The target was a bacterial short-chain dehydrogenase, possibly a single domain of it.

Target sequence: MLLENKNAIIYGGSGAIGRGVAKTFAREGAKVFLVGRTRATLEKAAQEVIAAGGSAEVGVALRRAEHDAEGK

Starting minibinder sequence: SDEEETIVFIDVKNLSEEEIEEAFEKNPSSLIVVKMDDDLDDETIKKIAKILAKHASKYPLVIITDKEGFEKLLEVAPELAEKVIVLSA

Co-folded model of the target and the binder:
């Protein structure tokens, strides 16, 4: 596997290209982390990877500070 | 050592310039792969090219784009040429 023992962090991972990249990277042995703004679409993309036998987690990153009261 | 265990893929279509900068800052010593969409306008491509050029010497960087994007990147930052993979389409 080309990406065995690699972590793959995919920014913009809920889009059509990001989901395809995530599945491909996971098939090559990577642990995939999907990052973006919209949790629901990220979680759907991660479930697609997991259903295919891959490893995926999500991170909702780069949120606007208006909702981050801990915003330090 | 641990730097080669992480690959960062950035699809610029859904990211602001600030988010792209943060992706570099949060992932030091990572292989960073940037996908530039073929529907980006010239001004946006040039802005992103400046960001990529700023970080290119600090990171192992790969840029994936079409032929038109490649030409626009090189107008702004010819030093990126060796980091680009051009998709024929």
């Amino acid at each position: 596997m080309l990406l065995e023992n690699k972590n793959a962090i995919i920014y913009g991972g809920s889009g059509a290209i990001g989901r395809g990249v995530a599945k491909t990277f996971a098939r090559e042995g990577a642990k995939v982390f999907l990052v973006g703004r919209t949790r629901a679409t990220l979680e759907k993309a991660a479930q697609e990877v997991i259903a295919a036998g891959g490893s995926a987690e999500v991170g909702v990153a780069l949120r606007r500070a208006e909702h981050d009261a801990e915003g330090k | 050592s641990d730097e080669e265990e992480t690959i960062v893929f950035i699809d610029v279509k859904n990211l602001s310039e600030e988010e792209i900068e943060e992706a570099f800052e949060k992932n030091p010593s990572s292989l960073i792969v940037v996908k530039m969409d073929d529907d980006l306008d010239d001004e946006t491509i040039k802005k992103i090219a400046k960001i990529l050029a700023k970080h290119a010497s600090k990171y192992p960087l790969v840029i994936i784009t079409d032929k038109e994007g490649f030409e626009k990147l090189l107008e702004v930052a010819p030093e990126l040429a060796e980091k680009v993979i051009v998709l024929s389409a």

All structures and effects described here were computed, and none was measured by experiment.

## Design 1

T6Y+I7T+D11K changed the first strand of the binder. The starting design had no reliable docked position, so the old residues had no assignable partners. The combination was computed to be unfavorable, and the start remained the incumbent. The variant also lacked a dependable pose, leaving the loss unexplained.

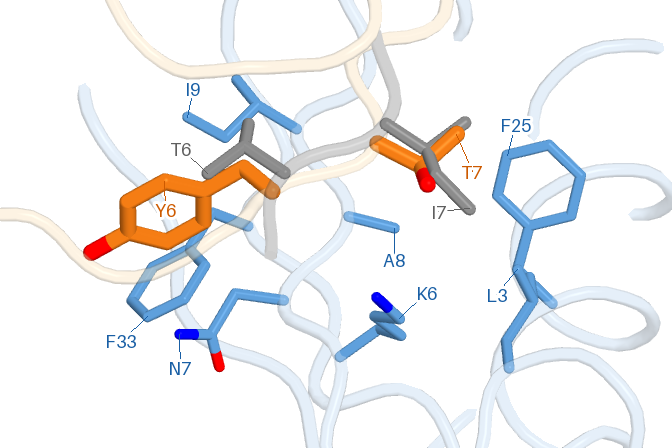
Binder T6Y and I7T near target N7, I9 and F25, with old side chains gray, new ones orange and target residues blue. Dashes in these pictures mark polar contacts in a single prediction; the discussion ignores those that don't recur across predictions.

## Design 2

E5L+I10T altered a binder loop glutamate and a first-strand isoleucine, neither with known contacts. The prediction was unfavorable. No clear pose emerged, so the effect of adding a hydrophobic side chain at one site could not be separated from that of removing one at the other.

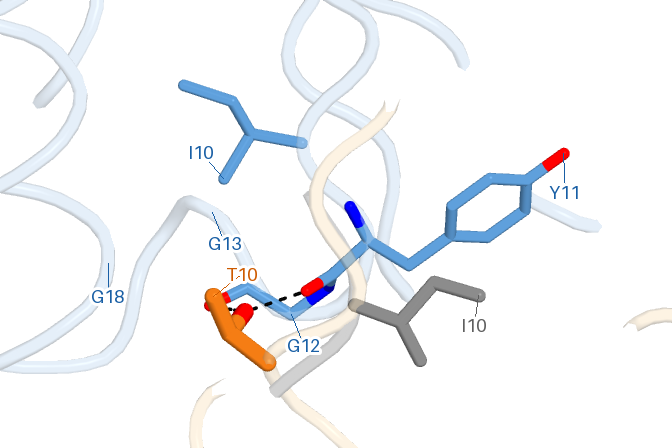
Binder I10T near target I10, Y11 and G12.

## Design 3

I7T was tested alone, again without established partners for the binder's isoleucine. It was computed to be unfavorable, and placement stayed uncertain. Threonine keeps the branched shape that suits a strand but is smaller and more polar, which suggested that this position preferred a hydrophobic side chain.

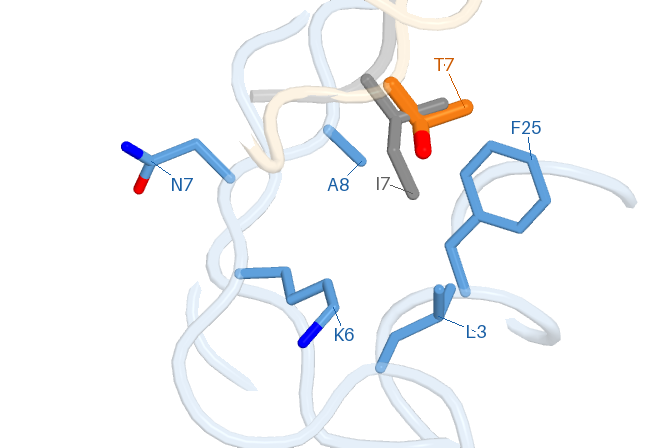
Binder I7T near target L3, A8 and F25.

## Design 4

E5Y+A23V replaced the binder's loop glutamate and an alanine in its first helix, both still without defined contacts. The computed effect was neutral, and the start was retained. The larger side chains brought no recognizable binding mode.

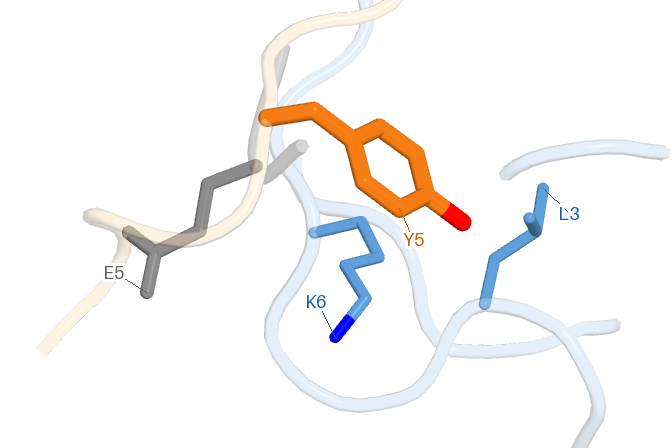
Binder E5Y near target L3 and K6, with the designs superimposed.

## Design 5

F9L+I10A shrank adjacent hydrophobic residues in the binder's first strand, whose partners were unknown. This pair came out as unfavorable. Lost hydrophobic surface was a possible cause, but there was no trustworthy pose to confirm it.

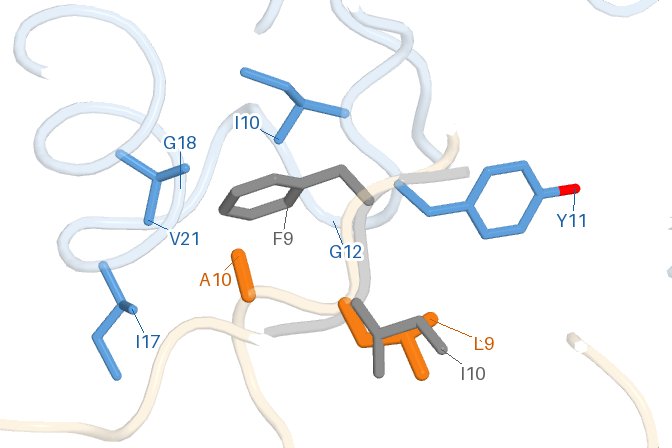
Binder F9L and I10A near target I10, Y11, I17 and V21, with the designs superimposed.

## Design 6

F9Y added a hydroxyl to the binder's phenylalanine, which had no assigned contacts. It was computed to be neutral and was not kept. A defined pose did appear, however: binder Y9 formed backbone hydrogen bonds with target I9 and Y11, and its ring lay against target I10 and V21. This suggested that the binder could pair with the target's strand as in a β-sheet.

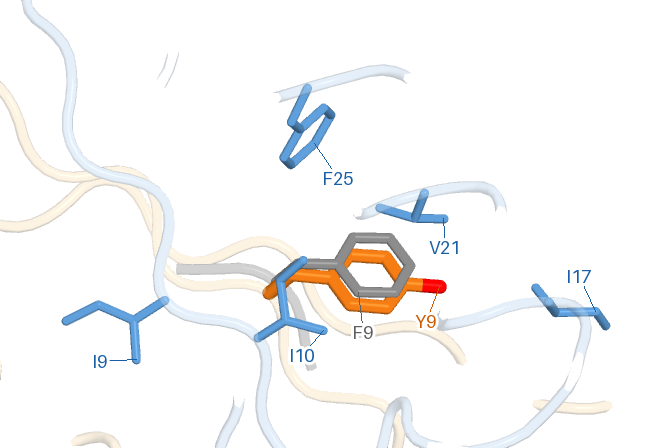
Binder F9Y near target I9, I10, I17 and V21.

## Design 7

E5Q+V8Y+I10F neutralized a binder loop charge and put aromatic rings into the first strand, at sites with no settled partners in the incumbent. The computation found the set unfavorable. Docking remained ambiguous, and no single replacement could be blamed.

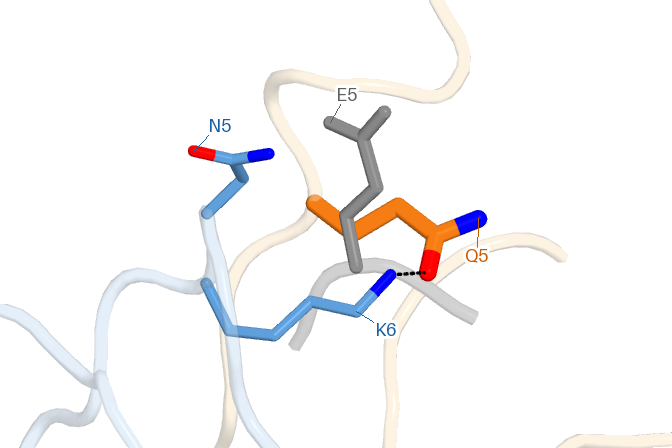
Binder E5Q near target N5 and K6.

## Design 8

E4T shortened and neutralized a residue in the loop before the binder's first strand, where the glutamate had no identifiable partner. The replacement was computed to be favorable, and this design became the incumbent. It had a well-defined pose, although binder T4 only grazed target K6. So light a contact hardly explained the gain. Thinning the binder's acidic N-terminal run, or adding a strand-favoring residue, may have helped the neighboring backbone align.

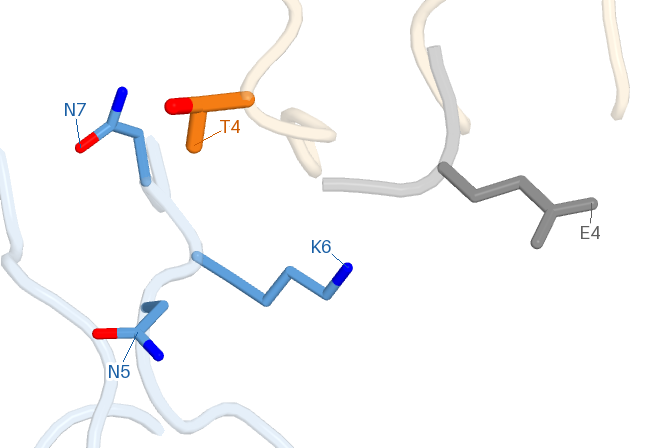
Binder E4T near target N5, K6 and N7, with the designs superimposed.

## Design 9

F9W+N27L changed a strand residue and a loop residue of the binder. F9 had made backbone hydrogen bonds with target I9 and Y11 while nestling among target I10, I17 and V21, and N27 had hydrogen-bonded to target Y11. The result was computed to be strongly unfavorable. The defined pose vanished. Tryptophan may have been too large for the hydrophobic site, and leucine has no polar side chain to offer target Y11, so either could have contributed.

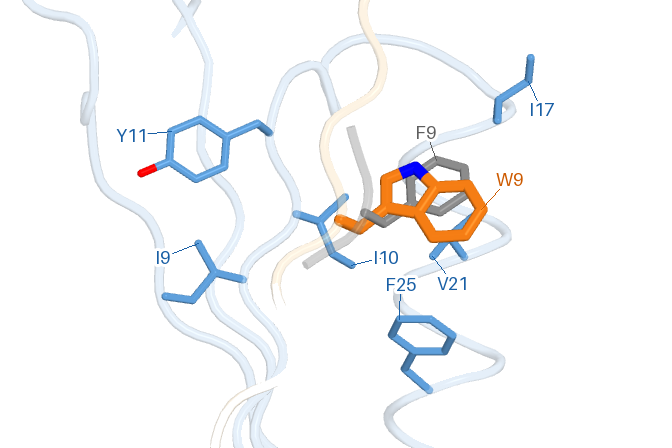
Binder F9W near target I10, Y11, I17 and V21.

## Design 10

T4I+E5K revisited the binder's N-terminal loop, where T4 had brushed target K6 and E5 had shared a backbone hydrogen bond with target N7. The pair proved favorable in the calculation and was carried forward. Binder I4 now made a hydrogen bond involving backbone with target K6, while K5 preserved the link to target N7. The strand pairing may have become better anchored at this end, though neither replacement was tested alone.

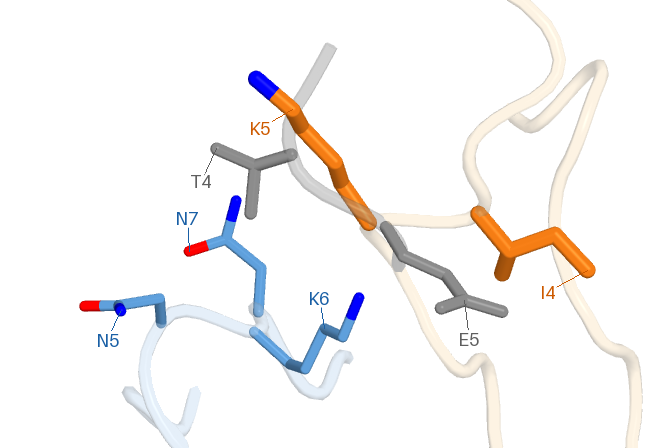
Binder T4I and E5K near target N5, K6 and N7.

## Design 11

T6I+D11R+L15I touched both ends of the binder's pairing strand and the following loop. T6 had rested against target N7 and I9, D11 had bonded backbone to backbone with target Y11, and L15 had lightly met target Y11 and R37. The computed effect was highly unfavorable, and the binder no longer docked reliably. Swapping aspartate for a long cation in the neighborhood of target R37 was one plausible cause among the three changes.

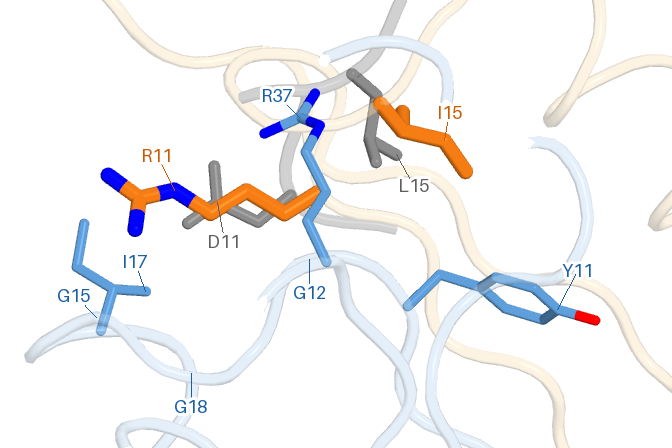
Binder D11R and L15I near target Y11, G12 and R37.

## Design 12

I7V+N14E+I32T spanned the binder's first strand, a loop and its second strand. I7 had touched target L3 and F25 and made backbone hydrogen bonds with target N7 and I9. N14 had a backbone-mediated hydrogen bond to target R37, and I32 had no persistent partner. Together the replacements were computed to be favorable, giving a new incumbent.

Binder V7 gave up target L3 but kept F25 and the strand pairing. Binder E14 retained the bond to target R37 and also leaned on target G12, while T32 stayed out of contact. Binder I10 and L15 both gained packing against target Y11, so the benefit may have come from a closer fit around that ring.

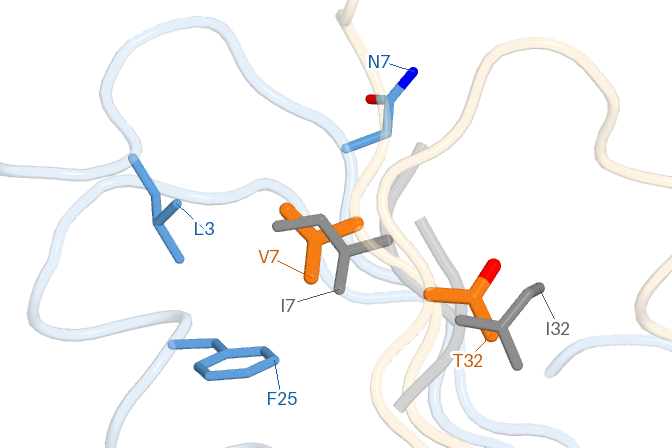
Binder I7V and I32T, with target L3, N7 and F25.

## Design 13

V8K put a charge in the middle of the binder's pairing strand, where valine had lain against target Y11. On its own, this replacement was computed to be very unfavorable. No credible pose survived. A compact, branched hydrophobic residue probably both supported the strand and covered the tyrosine ring, tasks for which flexible, charged lysine is less suited.

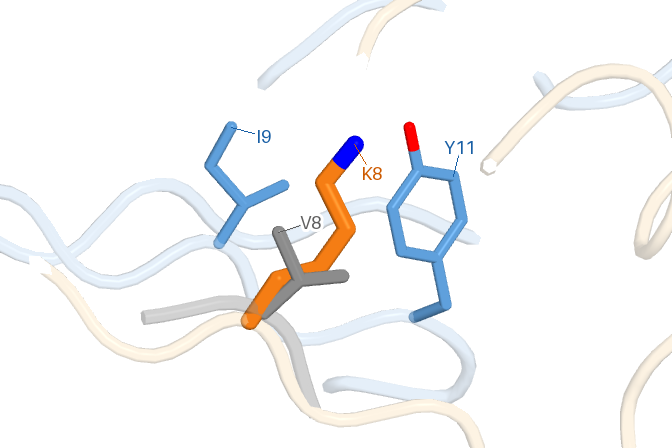
Binder V8K near target I9 and Y11, with the designs superimposed.

## Design 14

I20V+V84A trimmed a residue in the binder's first helix and another in a loop near its C-terminus. Neither had consistently touched the target. The calculation rated the pair favorable, and both were kept. The new residues made no lasting target contact either, so the interface offered no explanation, although a shift in the binder's internal packing was possible.

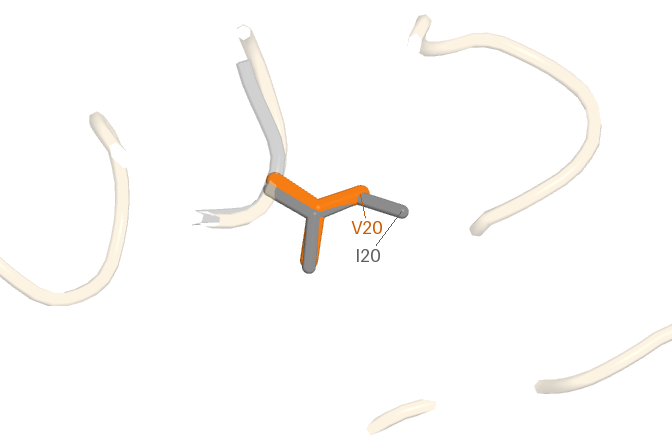
Binder I20V, with no target residue close enough to be drawn.

## Design 15

K5Y+F9Q replaced binder residues that paired with the target's backbone, K5 with target N7 and F9 with target I9 and Y11. The F9 ring had also sat among target I10, I17 and V21. A large unfavorable effect was computed, and the pose was lost. Tyrosine at binder position 5 had been part of a neutral pair in design 4, so suspicion fell mainly on placing polar glutamine in a hydrophobic site.

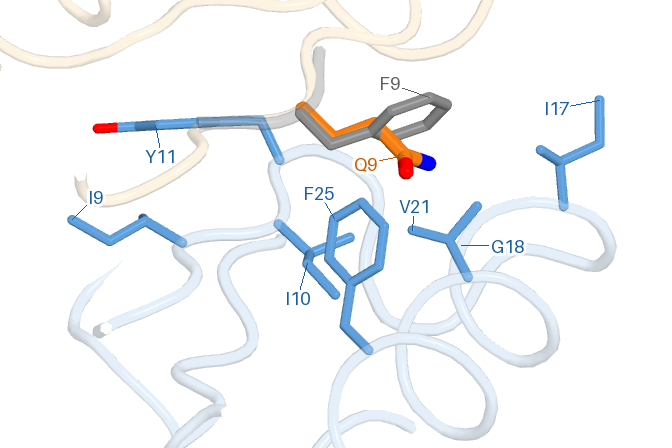
Binder F9Q near target I10, I17 and V21, with the designs superimposed.

## Design 16

F9Y+A23I enlarged binder F9, which contacted target I10, I17 and V21, and binder A23, which lay against target Y11 from the first helix. The combination was computed to be markedly unfavorable.

Binder Y9 kept the backbone pairing but no longer reached target I17, which binder K35 now pressed against. Binder I23 still touched target Y11, but binder I10 and L15 lost their packing there. The bulkier helix residue may have pushed those neighbors off the ring. F9Y alone had been neutral, but only against the poorly placed starting design, so it could also have contributed.

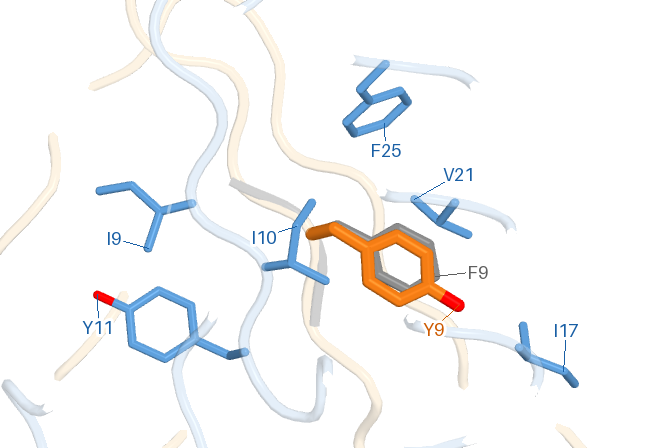
Binder F9Y near target I10, Y11, I17 and V21.

## Design 17

D11N+E14N+A23M removed two binder negative charges and lengthened the helix alanine. D11 had paired with the backbone of target Y11, E14 had contacted target G12 and hydrogen-bonded to target R37, and A23 had touched target Y11. The prediction was strongly unfavorable, with no stable placement remaining. Earlier incumbents had docked with asparagine at position 14, so losing binder D11 or crowding target Y11 with methionine seemed likelier causes.

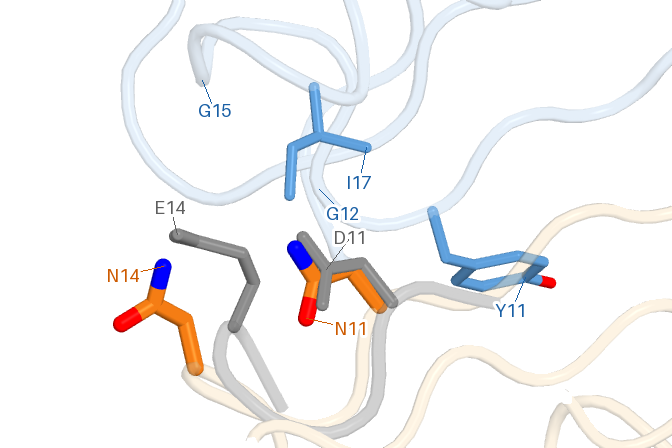
Binder D11N and E14N near target Y11, G12, G15 and I17.

## Design 18

K35Y changed the binder's second strand, where lysine had made only glancing contact with target I17. This single replacement was computed to be favorable and entered the incumbent. Binder Y35 lay firmly against target I17. Its ring probably covered that hydrophobic helix residue better than a charged chain could, extending the patch already engaged by binder F9.

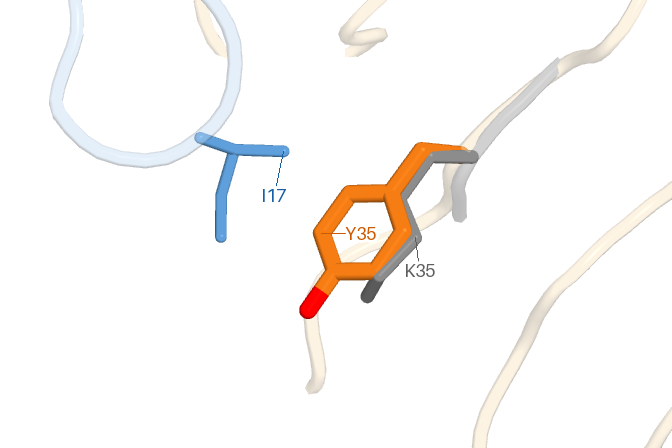
Binder K35Y beside target I17.

## Design 19

K5D+E17P reversed the charge of binder K5, which had a backbone hydrogen bond to target N7, and put proline in the binder's first helix, where E17 had no regular target contact. The computed outcome was essentially unchanged, and the incumbent stood. Binder D5 kept the bond, which needs no particular side chain. Binder P17 made no steady contact and was probably tolerated because it lay near the start of the helix.

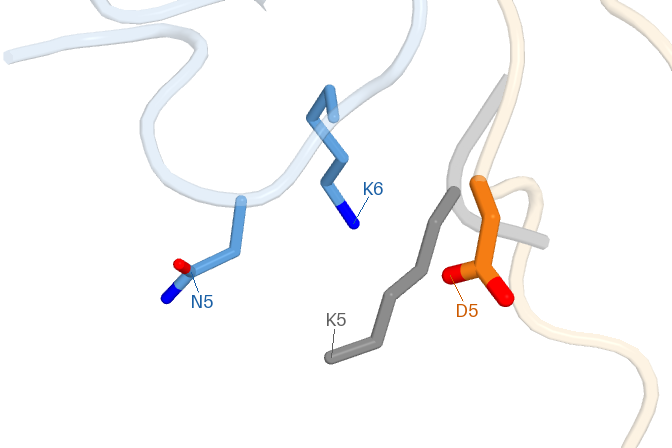
Binder K5D near target N5 and K6.

## The best design and its interface

Design 18 was the best overall, carrying E4I+E5K+I7V+N14E+I20V+I32T+K35Y+V84A. It was computed to be far more favorable than the start and had a confidently predicted interface.

Final sequence: SDEIKTVVFIDVKELSEEEVEEAFEKNPSSLTVVYMDDDLDDETIKKIAKILAKHASKYPLVIITDKEGFEKLLEVAPELAEKAIVLSA

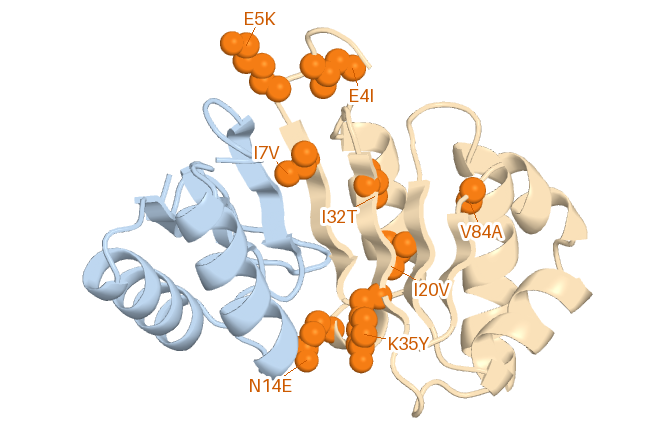
The final complex, with the target pale blue, the binder pale orange and side chains that differ from the start as orange spheres.

The predictions favored a binder strand paired along the target's strand, with binder positions 5, 7, 9 and 11 hydrogen-bonding to the backbone of target N7, I9 and Y11. At the leading end, uncharged, branched residues were preferred to glutamate at binder position 4, next to target K6, while position 5 accepted either charge.

One face of the binder strand needed hydrophobic side chains: valine or isoleucine at position 7 against target F25, and phenylalanine at position 9 among target I10, I17 and V21. Tyrosine at binder position 35 added cover for target I17. On the other face, target Y11 was surrounded by binder V8, I10, L15 and a small A23, with a hydrogen bond from binder N27. At the rim, binder E14 met target G12, and binder L15 and E19 met target L62.

The clearest things to avoid were lysine at binder position 8 and, on evidence from the starting design, threonine at position 7. The predictions also weighed against replacing binder F9, I10 or D11, or enlarging binder A23, although those unfavorable results all came from combined replacements.